Fitting a nanobody to a bacterial Pathogenicity locus protein

How does a binder cover a greasy patch that is ringed with charge? On this target, a bacterial protein annotated as Pathogenicity locus, exposed leucine, valine and methionine side chains lie among arginines, a lysine and a glutamate. A nanobody has to shield the former from water while accommodating the latter. Every structure and outcome here is computed, and none comes from a binding experiment.

Target sequence: MSEADREKAAKRRLEAVTSSFMRVPRLPVDVARDLLDAGYGHLDQLSGRSAESLLAEIKKRNPEANTTHLAALRLAIYVAETPSPDPKLLFLDCWQQAK

Starting nanobody: QLQLQESGPGLVKPSETLSLTCTVSGGSISSSYYLWSWIRQPPGKGLEWIGHIYYTGIAVYNPSLENRVTISVDTSKNQFSLKLSSVTAADTAVYYCARIRITAESVDDYDYRGQGTLVTVSS

The two are predicted to dock like this:
Amino acid sequence: MSEADREKAAKRRLEAVTSSFMRVPRLPVDVARDLLDAGYGHLDQLSGRSAESLLAEIKKRNPEANTTHLAALRLAIYVAETPSPDPKLLFLDCWQQAK
Amino acid sequence: QLQLQESGPGLVKPSETLSLTCTVSGGSISSSYYLWSWIRQPPGKGLEWIGHIYYTGIAVYNPSLENRVTISVDTSKNQFSLKLSSVTAADTAVYYCARIRITAESVDDYDYRGQGTLVTVSS
């Protein structure tokens, strides 16, 4: 990997880790990056969306995204829709199934 | 050897502001490759991420604490800090500062952590 490729990857990573998607504890940084690439710039934009529709949009740019991402997307939507989220629900294991 | 050291009062009265400083030695806080994080562990519970800051001042906070927390960085002193306002007994915990690589897969994936400091909220 070239130095220019490393710098570009680092910049894209920095955008993800400083994004409002990281307000979602335990959200994988790669999921935050996928949301940014799909055109979602802020966590509030996920309110009212379904995890399946977000995954479909993500797959347009990241074909390797699959159903293993759904727990992370459900958690992100929960946080987006909930002003004071319950800390006991801020774990991926809580979102393995559709609510 | 990078070392992180928490400092600050171990006892804070309810409704007051908890204030901690993390001093970084053996490395620079001004790095494009790292984030500087605060985490805590209440007695008998798991680790809770509080937030993190990039050295330029961009911070992200846990939404369950967001309205009460401020993280800041002072690059001239190689330090970053935590302020948590309006504390209650629920804020009693061991507080740790930590470093996260920007390539980490999540905010929980720190590579260095301080020894921790117990902060007790008590009247």
């Amino acid at each position: 990997m070239s130095e220019a490729d490393r710098e570009k990857a680092a910049k894209r990573r920095l955008e993800a880790v400083t994004s409002s998607f990281m307000r979602v504890p335990r959200l994988p940084v790669d999921v935050a990056r996928d949301l940014l690439d799909a055109g979602y710039g802020h966590l509030d934009q996920l309110s009212g969306r379904s995890a399946e529709s977000l995954l479909a949009e993500i797959k347009k740019r990241n074909p390797e995204a699959n159903t293993t991402h759904l727990a992370a997307l459900r958690l992100a939507i929960y946080v987006a829709e909930t002003p004071s989220p319950d800390p006991k629900l801020l774990f991926l294991d809580c979102w393995q199934q559709a609510k | 050897q990078l070392q992180l050291q928490e400092s600050g009062p171990g006892l804070v009265k309810p409704s007051e502001t908890l204030s901690l400083t993390c001093t970084v030695s053996g490395g620079s806080i001004s790095s494009s490759y790292y984030l500087w994080s605060w985490i805590r562990q209440p007695p008998g519970k798991g680790l809770e991420w509080i937030g993190h800051i990039y050295y330029t001042g961009i911070a992200v906070y846990n939404p369950s604490l967001e309205n009460r927390v401020t993280i800041s960085v002072d690059t001239s002193k190689n330090q970053f800090s935590l302020k948590l306002s309006s504390v209650t007994a629920a804020d009693t915990a061991v507080y740790y500062c930590a470093r996260i690589r920007i390539t980490a897969e999540s905010v929980d994936d720190y590579d260095y952590r301080g020894q921790g400091t117990l902060v007790t909220v008590s009247s």

Numbering runs sequentially along each chain, without an antibody scheme. Initially, the binder's CDR loops cover target residues R13, L14, V17 and T18, while its framework meets target R23 and P25. Each design is built on and compared with the working design, the best so far.

1. Problem: What does Y to E at position 61, in CDR2, do? Solution: The modelled interface deteriorates. Binder Y61 only grazes target R23, yet with glutamate there is no reliable predicted placement. So faint a contact does not explain the loss, though the ring may support the nanobody's own structure. The starting sequence stays.

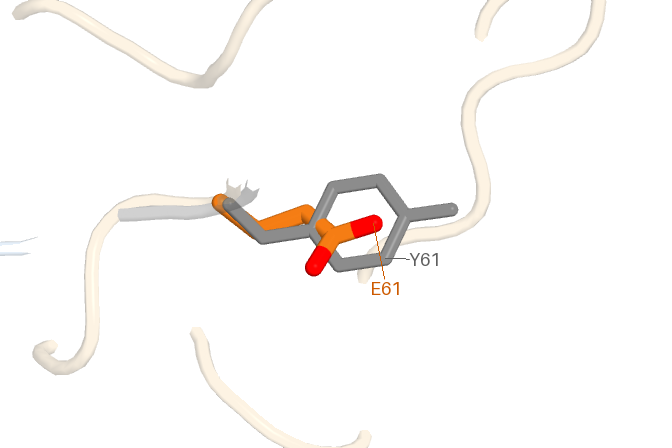
Y to E at position 61, with the old side chain gray and the new orange; target residues, blue in other close-ups, are too distant to appear. In every panel, a dashed line is a polar contact in that particular model; the text counts only contacts that most of the models share.

2. Problem: What follows from S to K at position 32 and Y to S at position 34, both in CDR1? Solution: The modelled interface improves greatly. Neither original residue has a steady target contact. S34 still has none, but K32 forms a salt bridge with target E7. Neighboring binder Y33 gains a hydrogen bond to that glutamate and packing against target E7 and A10. Backbone hydrogen bonds from binder I102 to target R13 and binder E105 to target V29 disappear. Anchoring CDR1 plausibly outweighs those losses, although neither mutation can take sole credit. Both carry forward in the new working design.

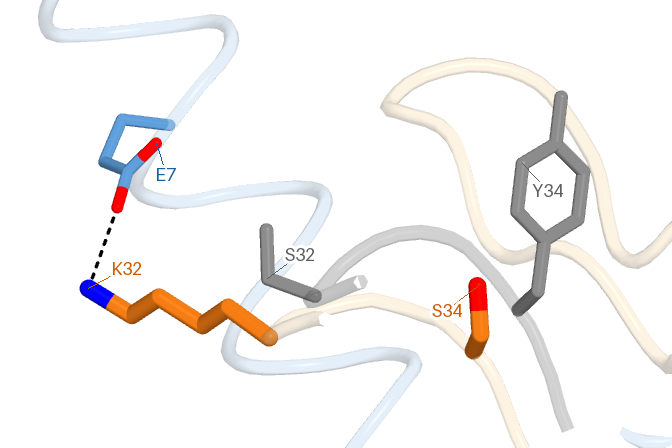
S to K at position 32 and Y to S at position 34, with target E7.

3. Problem: How do Y to R at position 33 in CDR1 and S to Y at position 106 in CDR3 fare? Solution: The modelled interface deteriorates sharply. Binder Y33 hydrogen-bonds to target E7 and lies against E7, A10, K11 and L14, while binder S106 just brushes target R13. The variant has no dependable pose. Replacing a flat ring with a positive charge near target K11 is a plausible cause, but the mutations are not separated.

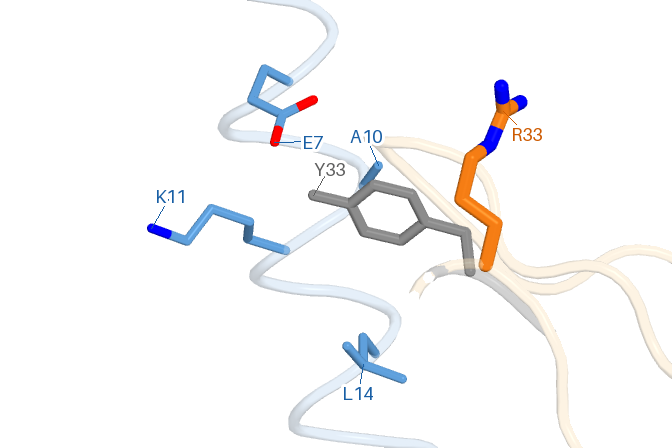
Y to R at position 33, overlaid on the earlier pose, with target E7, A10, K11 and L14.

4. Problem: What happens with I to W at position 102, in CDR3? Solution: A large deterioration of the modelled interface follows. The isoleucine nestles against target R13, L14 and V17, whereas the tryptophan variant cannot be placed with confidence. Both residues are hydrophobic, so shape is the likely issue: a broad, rigid indole may not fit against this helix.

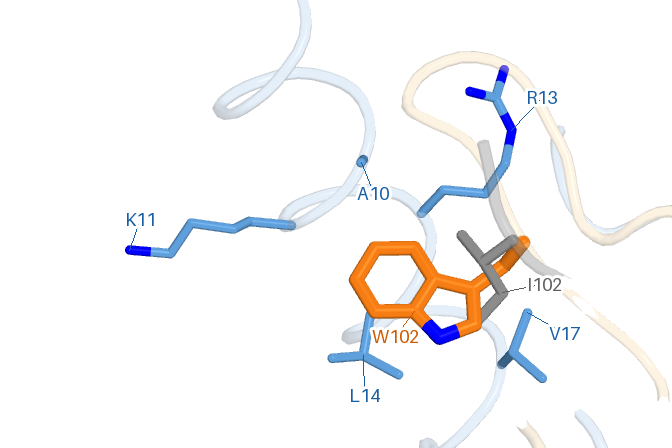
I to W at position 102, overlaid on the earlier pose, with target A10, K11, R13, L14 and V17.

5. Problem: What about K to R at position 32 with S to W at position 106? Solution: Together they make the modelled interface much worse. Binder K32 pairs with target E7 and binder S106 sits lightly by target R13, but the variant's contacts are too uncertain to read. Arginine retains the positive charge, which casts suspicion on the bulky tryptophan without proving it responsible.

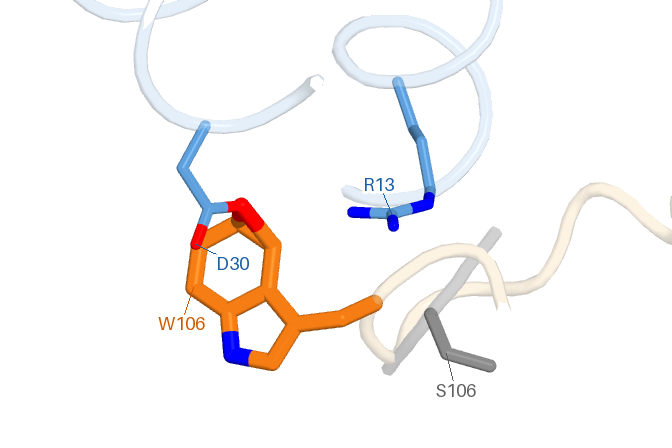
S to W at position 106, with target R13 and D30.

6. Problem: How does Y to V at position 54, in CDR2, turn out? Solution: The modelled interface deteriorates severely. The tyrosine rests on target L14 and T18, and with valine no convincing arrangement emerges. Valine is nonpolar but much shorter, so it probably cannot reach across the surface that the ring covers.

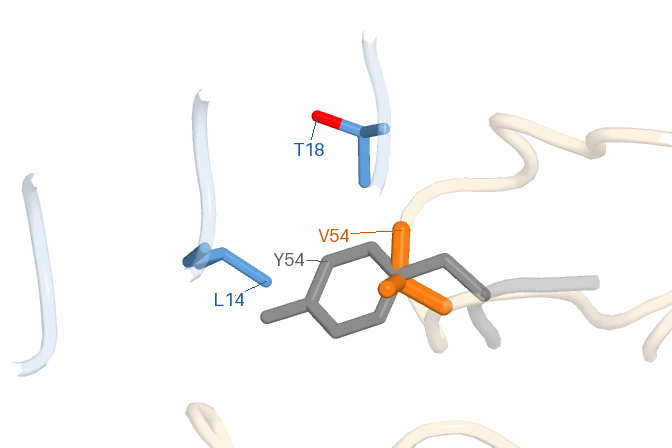
Y to V at position 54, with target L14 and T18.

7. Problem: What is the effect of V to L at position 60, also in CDR2? Solution: The modelled interface deteriorates by a wide margin. Binder V60 fits among target T18, M22 and R23, while leucine leaves the complex poorly defined. Leucine adds just one carbon and branches farther from the backbone, which suggests that this spot has little tolerance for a different shape.

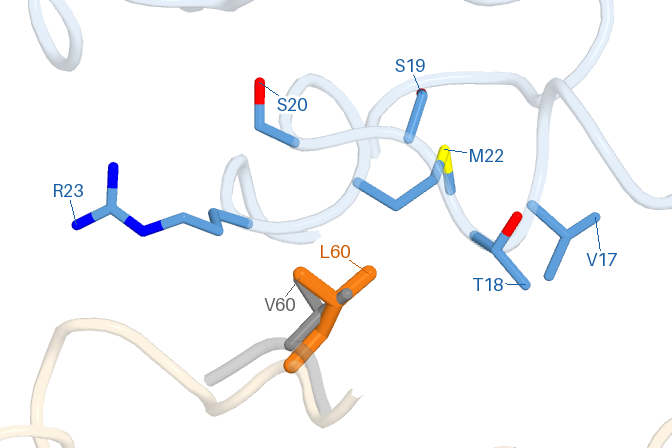
V to L at position 60, with nearby target residues including T18, M22 and R23.

8. Problem: What comes of I to K at position 58 in CDR2 and E to D at position 105 in CDR3? Solution: The modelled interface suffers badly. Binder I58 hardly reaches target T18, but binder E105 forms a salt bridge with target R6. The variant has no trustworthy placement. The shorter aspartate may strain that bridge, or the lysine may be unwelcome near an already positive surface.

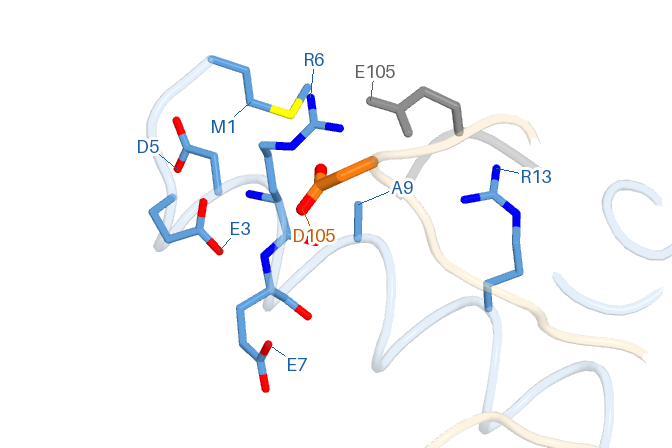
E to D at position 105, overlaid on the earlier pose, with target residues including R6, A9 and R13.

9. Problem: How does V to Q at position 60 compare? Solution: The modelled interface deteriorates steeply. Valine's packing against target T18, M22 and R23 gives way to an uncertain pose. Glutamine is polar, but nonpolar leucine also fares badly here, so the simplest shared explanation is that both are too long.

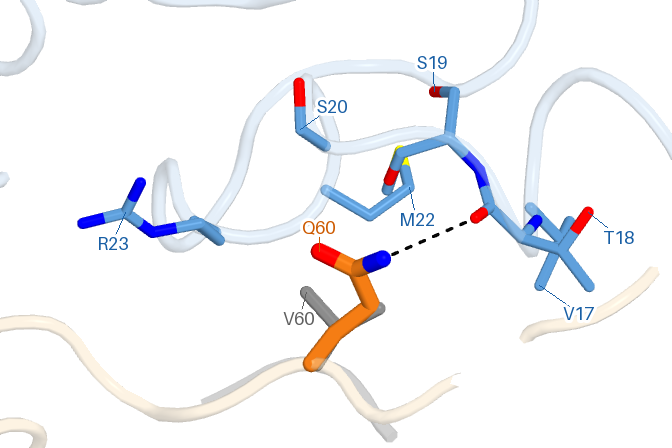
V to Q at position 60, with target V17, T18, S19, S20, M22 and R23.

10. Problem: What does S to E at position 106 change? Solution: The modelled interface deteriorates. Like serine, the glutamate only skims target R13, and no salt bridge forms. A carboxylate is costly to pull away from water, and here it may pay part of that cost without gaining a well-placed partner.

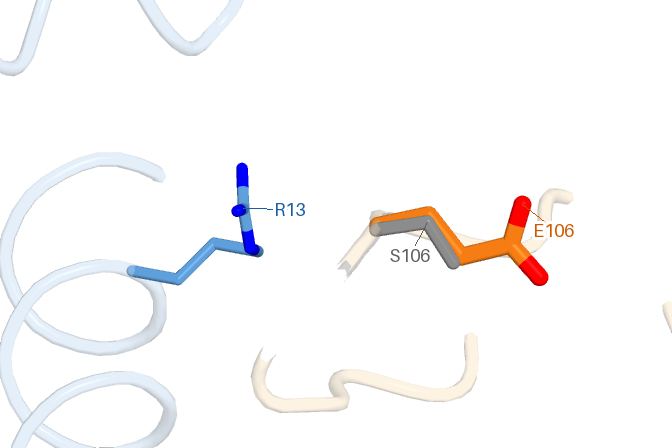
S to E at position 106, with target R13.

11. Problem: What results from S to Q at position 106 and V to I at position 107, both in CDR3? Solution: There is a major deterioration in the modelled interface. Binder V107 lies against target R13, V17 and V29, whereas I107 meets V17 and M22. The faint contact at binder position 106 moves from target R13 to R26. The loop appears to sit differently, and either mutation could be responsible.

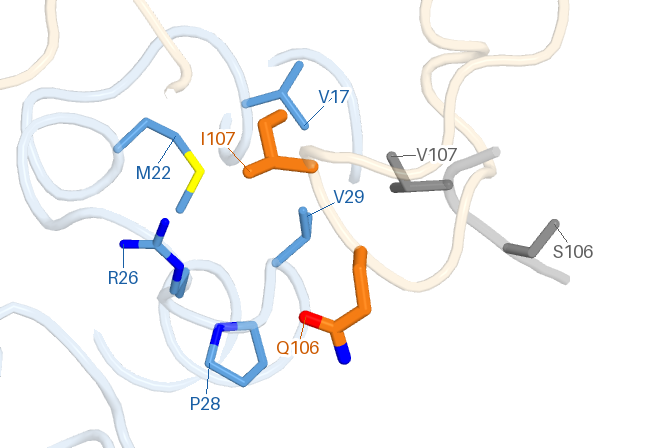
S to Q at position 106 and V to I at position 107, with the old binder overlaid on the new pose beside target V17, M22, R26, P28 and V29.

12. Problem: How do K to S at position 32 and R to Y at position 101, in CDR1 and CDR3, play out? Solution: The modelled interface gets worse. The salt bridge to target E7 vanishes, leaving the serine in marginal contact with target L14. Neither residue at binder position 101 touches the target steadily. The lost charge pair is the likeliest explanation, though an indirect effect of the tyrosine remains possible.

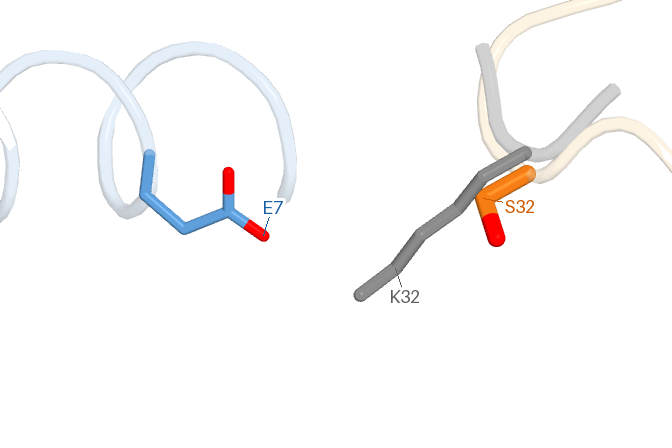
K to S at position 32, with target E7.

13. Problem: What if Y to R at position 33 accompanies Y to N at position 54? Solution: The modelled interface deteriorates greatly. Between them, the binder's rings cover target E7, A10, K11, L14 and T18, and without them the prediction finds no reliable fit. Neither replacement offers an aromatic face to lay along the helix, which may explain the loss, but their shares are unknown.

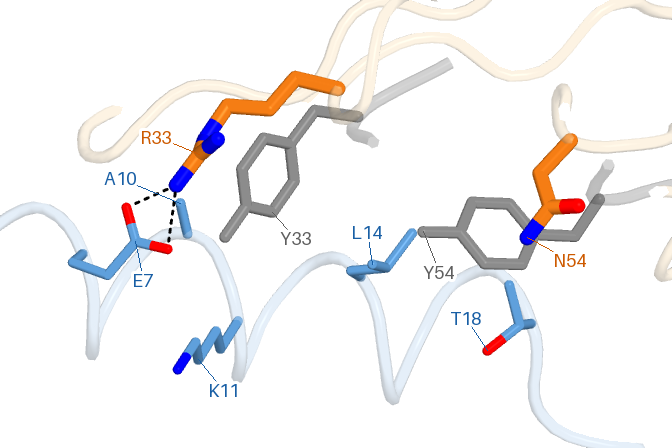
Y to R at position 33 and Y to N at position 54, with target E7, A10, K11, L14 and T18.

14. Problem: And Y to R at position 33 with I to L at position 58? Solution: The modelled interface is far poorer. Binder Y33 normally engages target E7, A10, K11 and L14, while binder I58 only grazes target T18. The new pose is uncertain. Every design carrying R33 so far fares badly, which implicates the arginine, although it always comes with another mutation.

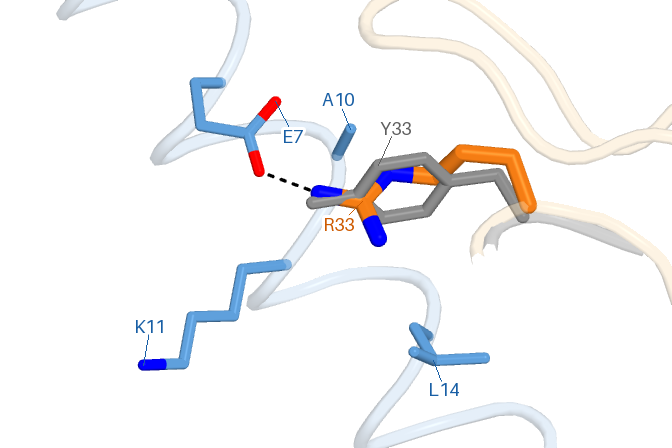
Y to R at position 33, with target E7, A10, K11 and L14.

15. Problem: What do Y to N at position 33 and E to D at position 105 produce? Solution: The modelled interface deteriorates heavily. The original residues hold target E7 by a hydrogen bond and target R6 by a salt bridge, respectively, and the variant cannot be positioned reliably. Asparagine can still hydrogen-bond and aspartate is still acidic, so lost reach or lost ring packing may be to blame.

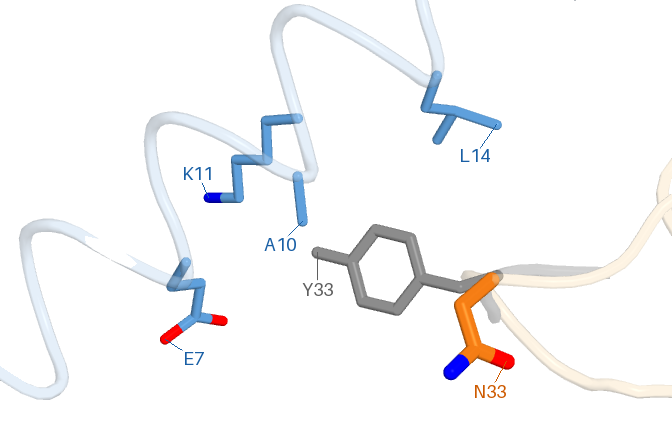
Y to N at position 33, with target E7, A10, K11 and L14.

16. Problem: How does E to W at position 105 fare? Solution: On its own, it causes a large deterioration of the modelled interface. Glutamate pairs with target R6, while the tryptophan variant yields no credible pose. An indole can stack against arginine, but that possibility does not appear to compensate for the missing charge and added bulk.

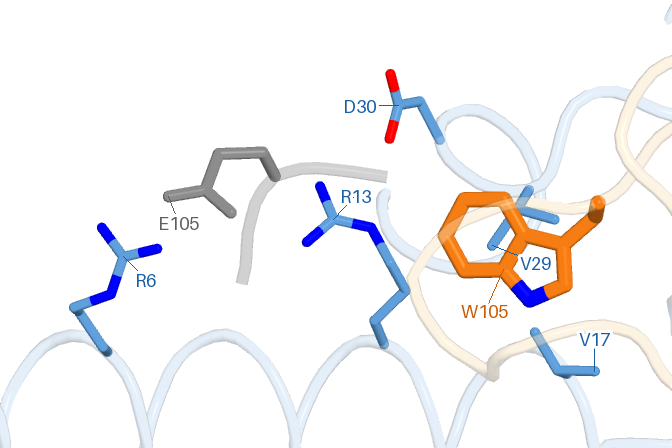
E to W at position 105, overlaid on the earlier pose, with target R6, R13, V17, V29 and D30.

17. Problem: What happens with Y to I at position 61 and I to L at position 102? Solution: The modelled interface deteriorates sharply. Binder position 61 still just brushes target R23. Binder L102 keeps target L14 and V17 but trades packing on R13 for a backbone hydrogen bond. Elsewhere, binder I58 settles against target T18, and binder E105 gains a backbone hydrogen bond to target V29. However, binder K32 and Y33 both lose their hold on target E7. This partly reverses the contact changes of design 2 and suggests that the CDR1 anchor matters more than these gains. Which mutation causes the shift is unresolved.

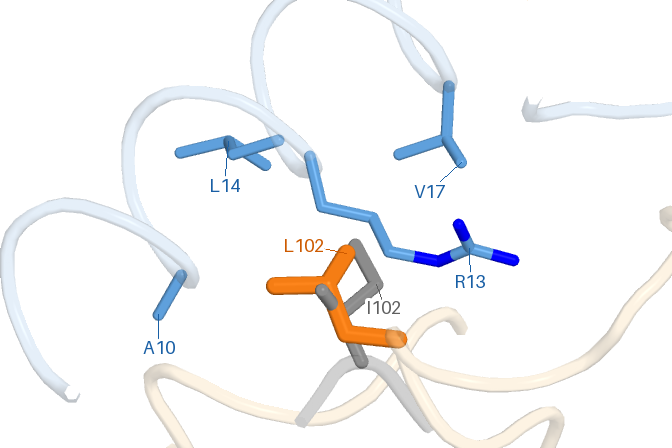
I to L at position 102, with target A10, R13, L14 and V17.

18. Problem: What is the result of S to D at position 106? Solution: The modelled interface deteriorates. Aspartate, like serine, makes only glancing contact with target R13, and neighboring binder V107 loses its packing against target V17. Neither acid finds a salt bridge from this position, so a small, neutral residue may suit the loop better.

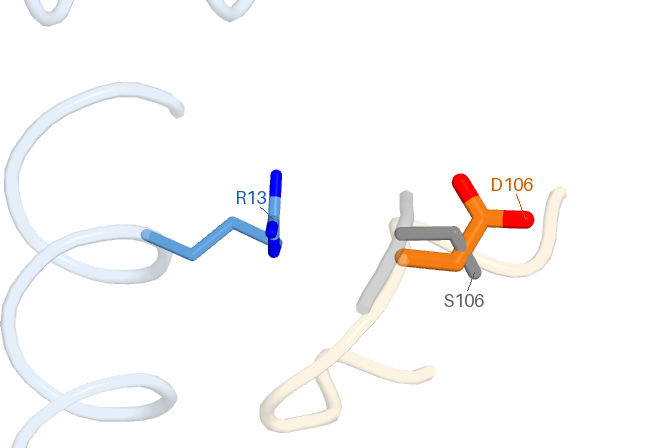
S to D at position 106, with target R13.

19. Problem: What does D to L at position 109, in CDR3, do? Solution: The modelled interface improves. Neither aspartate nor leucine touches the target consistently, so direct contacts do not explain the gain. Swapping a charge for a nonpolar group might alter how the loop sits against the nanobody, but that is conjecture. The mutation joins the working design.

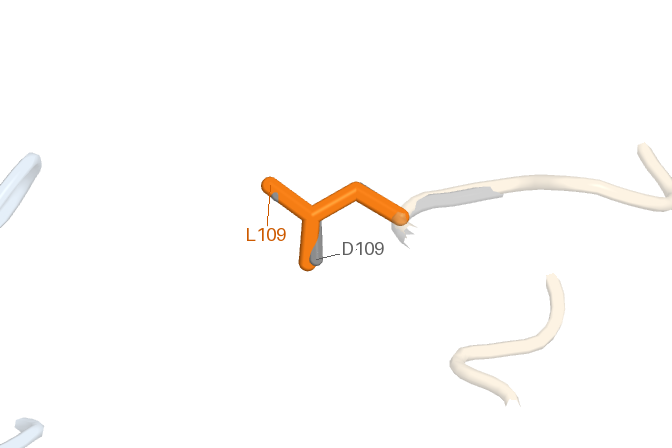
D to L at position 109, with no target residue near enough to draw.

The best design overall is design 19, which combines S to K at position 32, Y to S at position 34 and D to L at position 109. Its modelled interface is far better than the starting one, and is predicted with moderate confidence.

Final nanobody: QLQLQESGPGLVKPSETLSLTCTVSGGSISSKYSLWSWIRQPPGKGLEWIGHIYYTGIAVYNPSLENRVTISVDTSKNQFSLKLSSVTAADTAVYYCARIRITAESVDLYDYRGQGTLVTVSS

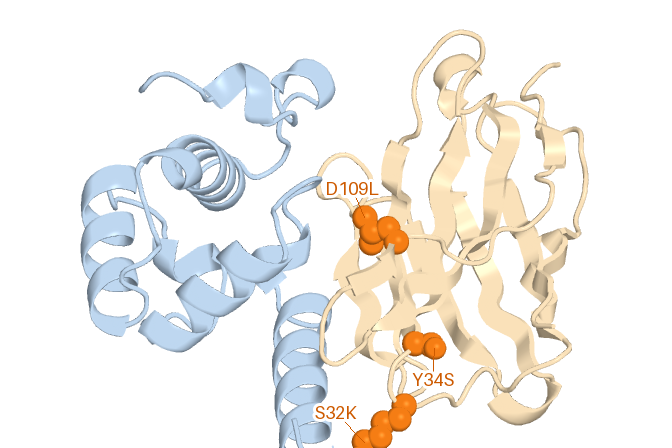
The whole final complex, with the target pale blue, the binder pale orange and side chains that differ from the start as orange spheres.

What does this target want from a binder? The predictions favor a closely fitted nonpolar center. On the binder, that means isoleucine at 102 against target A10, R13, L14 and V17, tyrosine at 54 over target L14, and a compact valine at 60 among target T18, M22 and R23. Binder L35 and H52 engage target V17, and binder W49 and P63 cover target R23 and P25, although these positions are not varied here.

Around that center, the predictions favor charges that reach a partner: binder K32 with target E7 (despite the like charge of nearby target K11), binder E105 with target R6, and the untested binder E66 with target R23. Binder Y33 supplies both ring packing and a hydrogen bond to target E7. In CDR3, binder residues 103 to 105 make backbone hydrogen bonds with target R13, and the preferred loop has serine at 106, valine at 107 and leucine at 109.

The predictions argue against longer side chains at binder position 60, tryptophan at 102 or 105, and acids at 61 or 106. They also disfavor giving up the rings at 33 and 54, and changes that loosen CDR1's hold on target E7.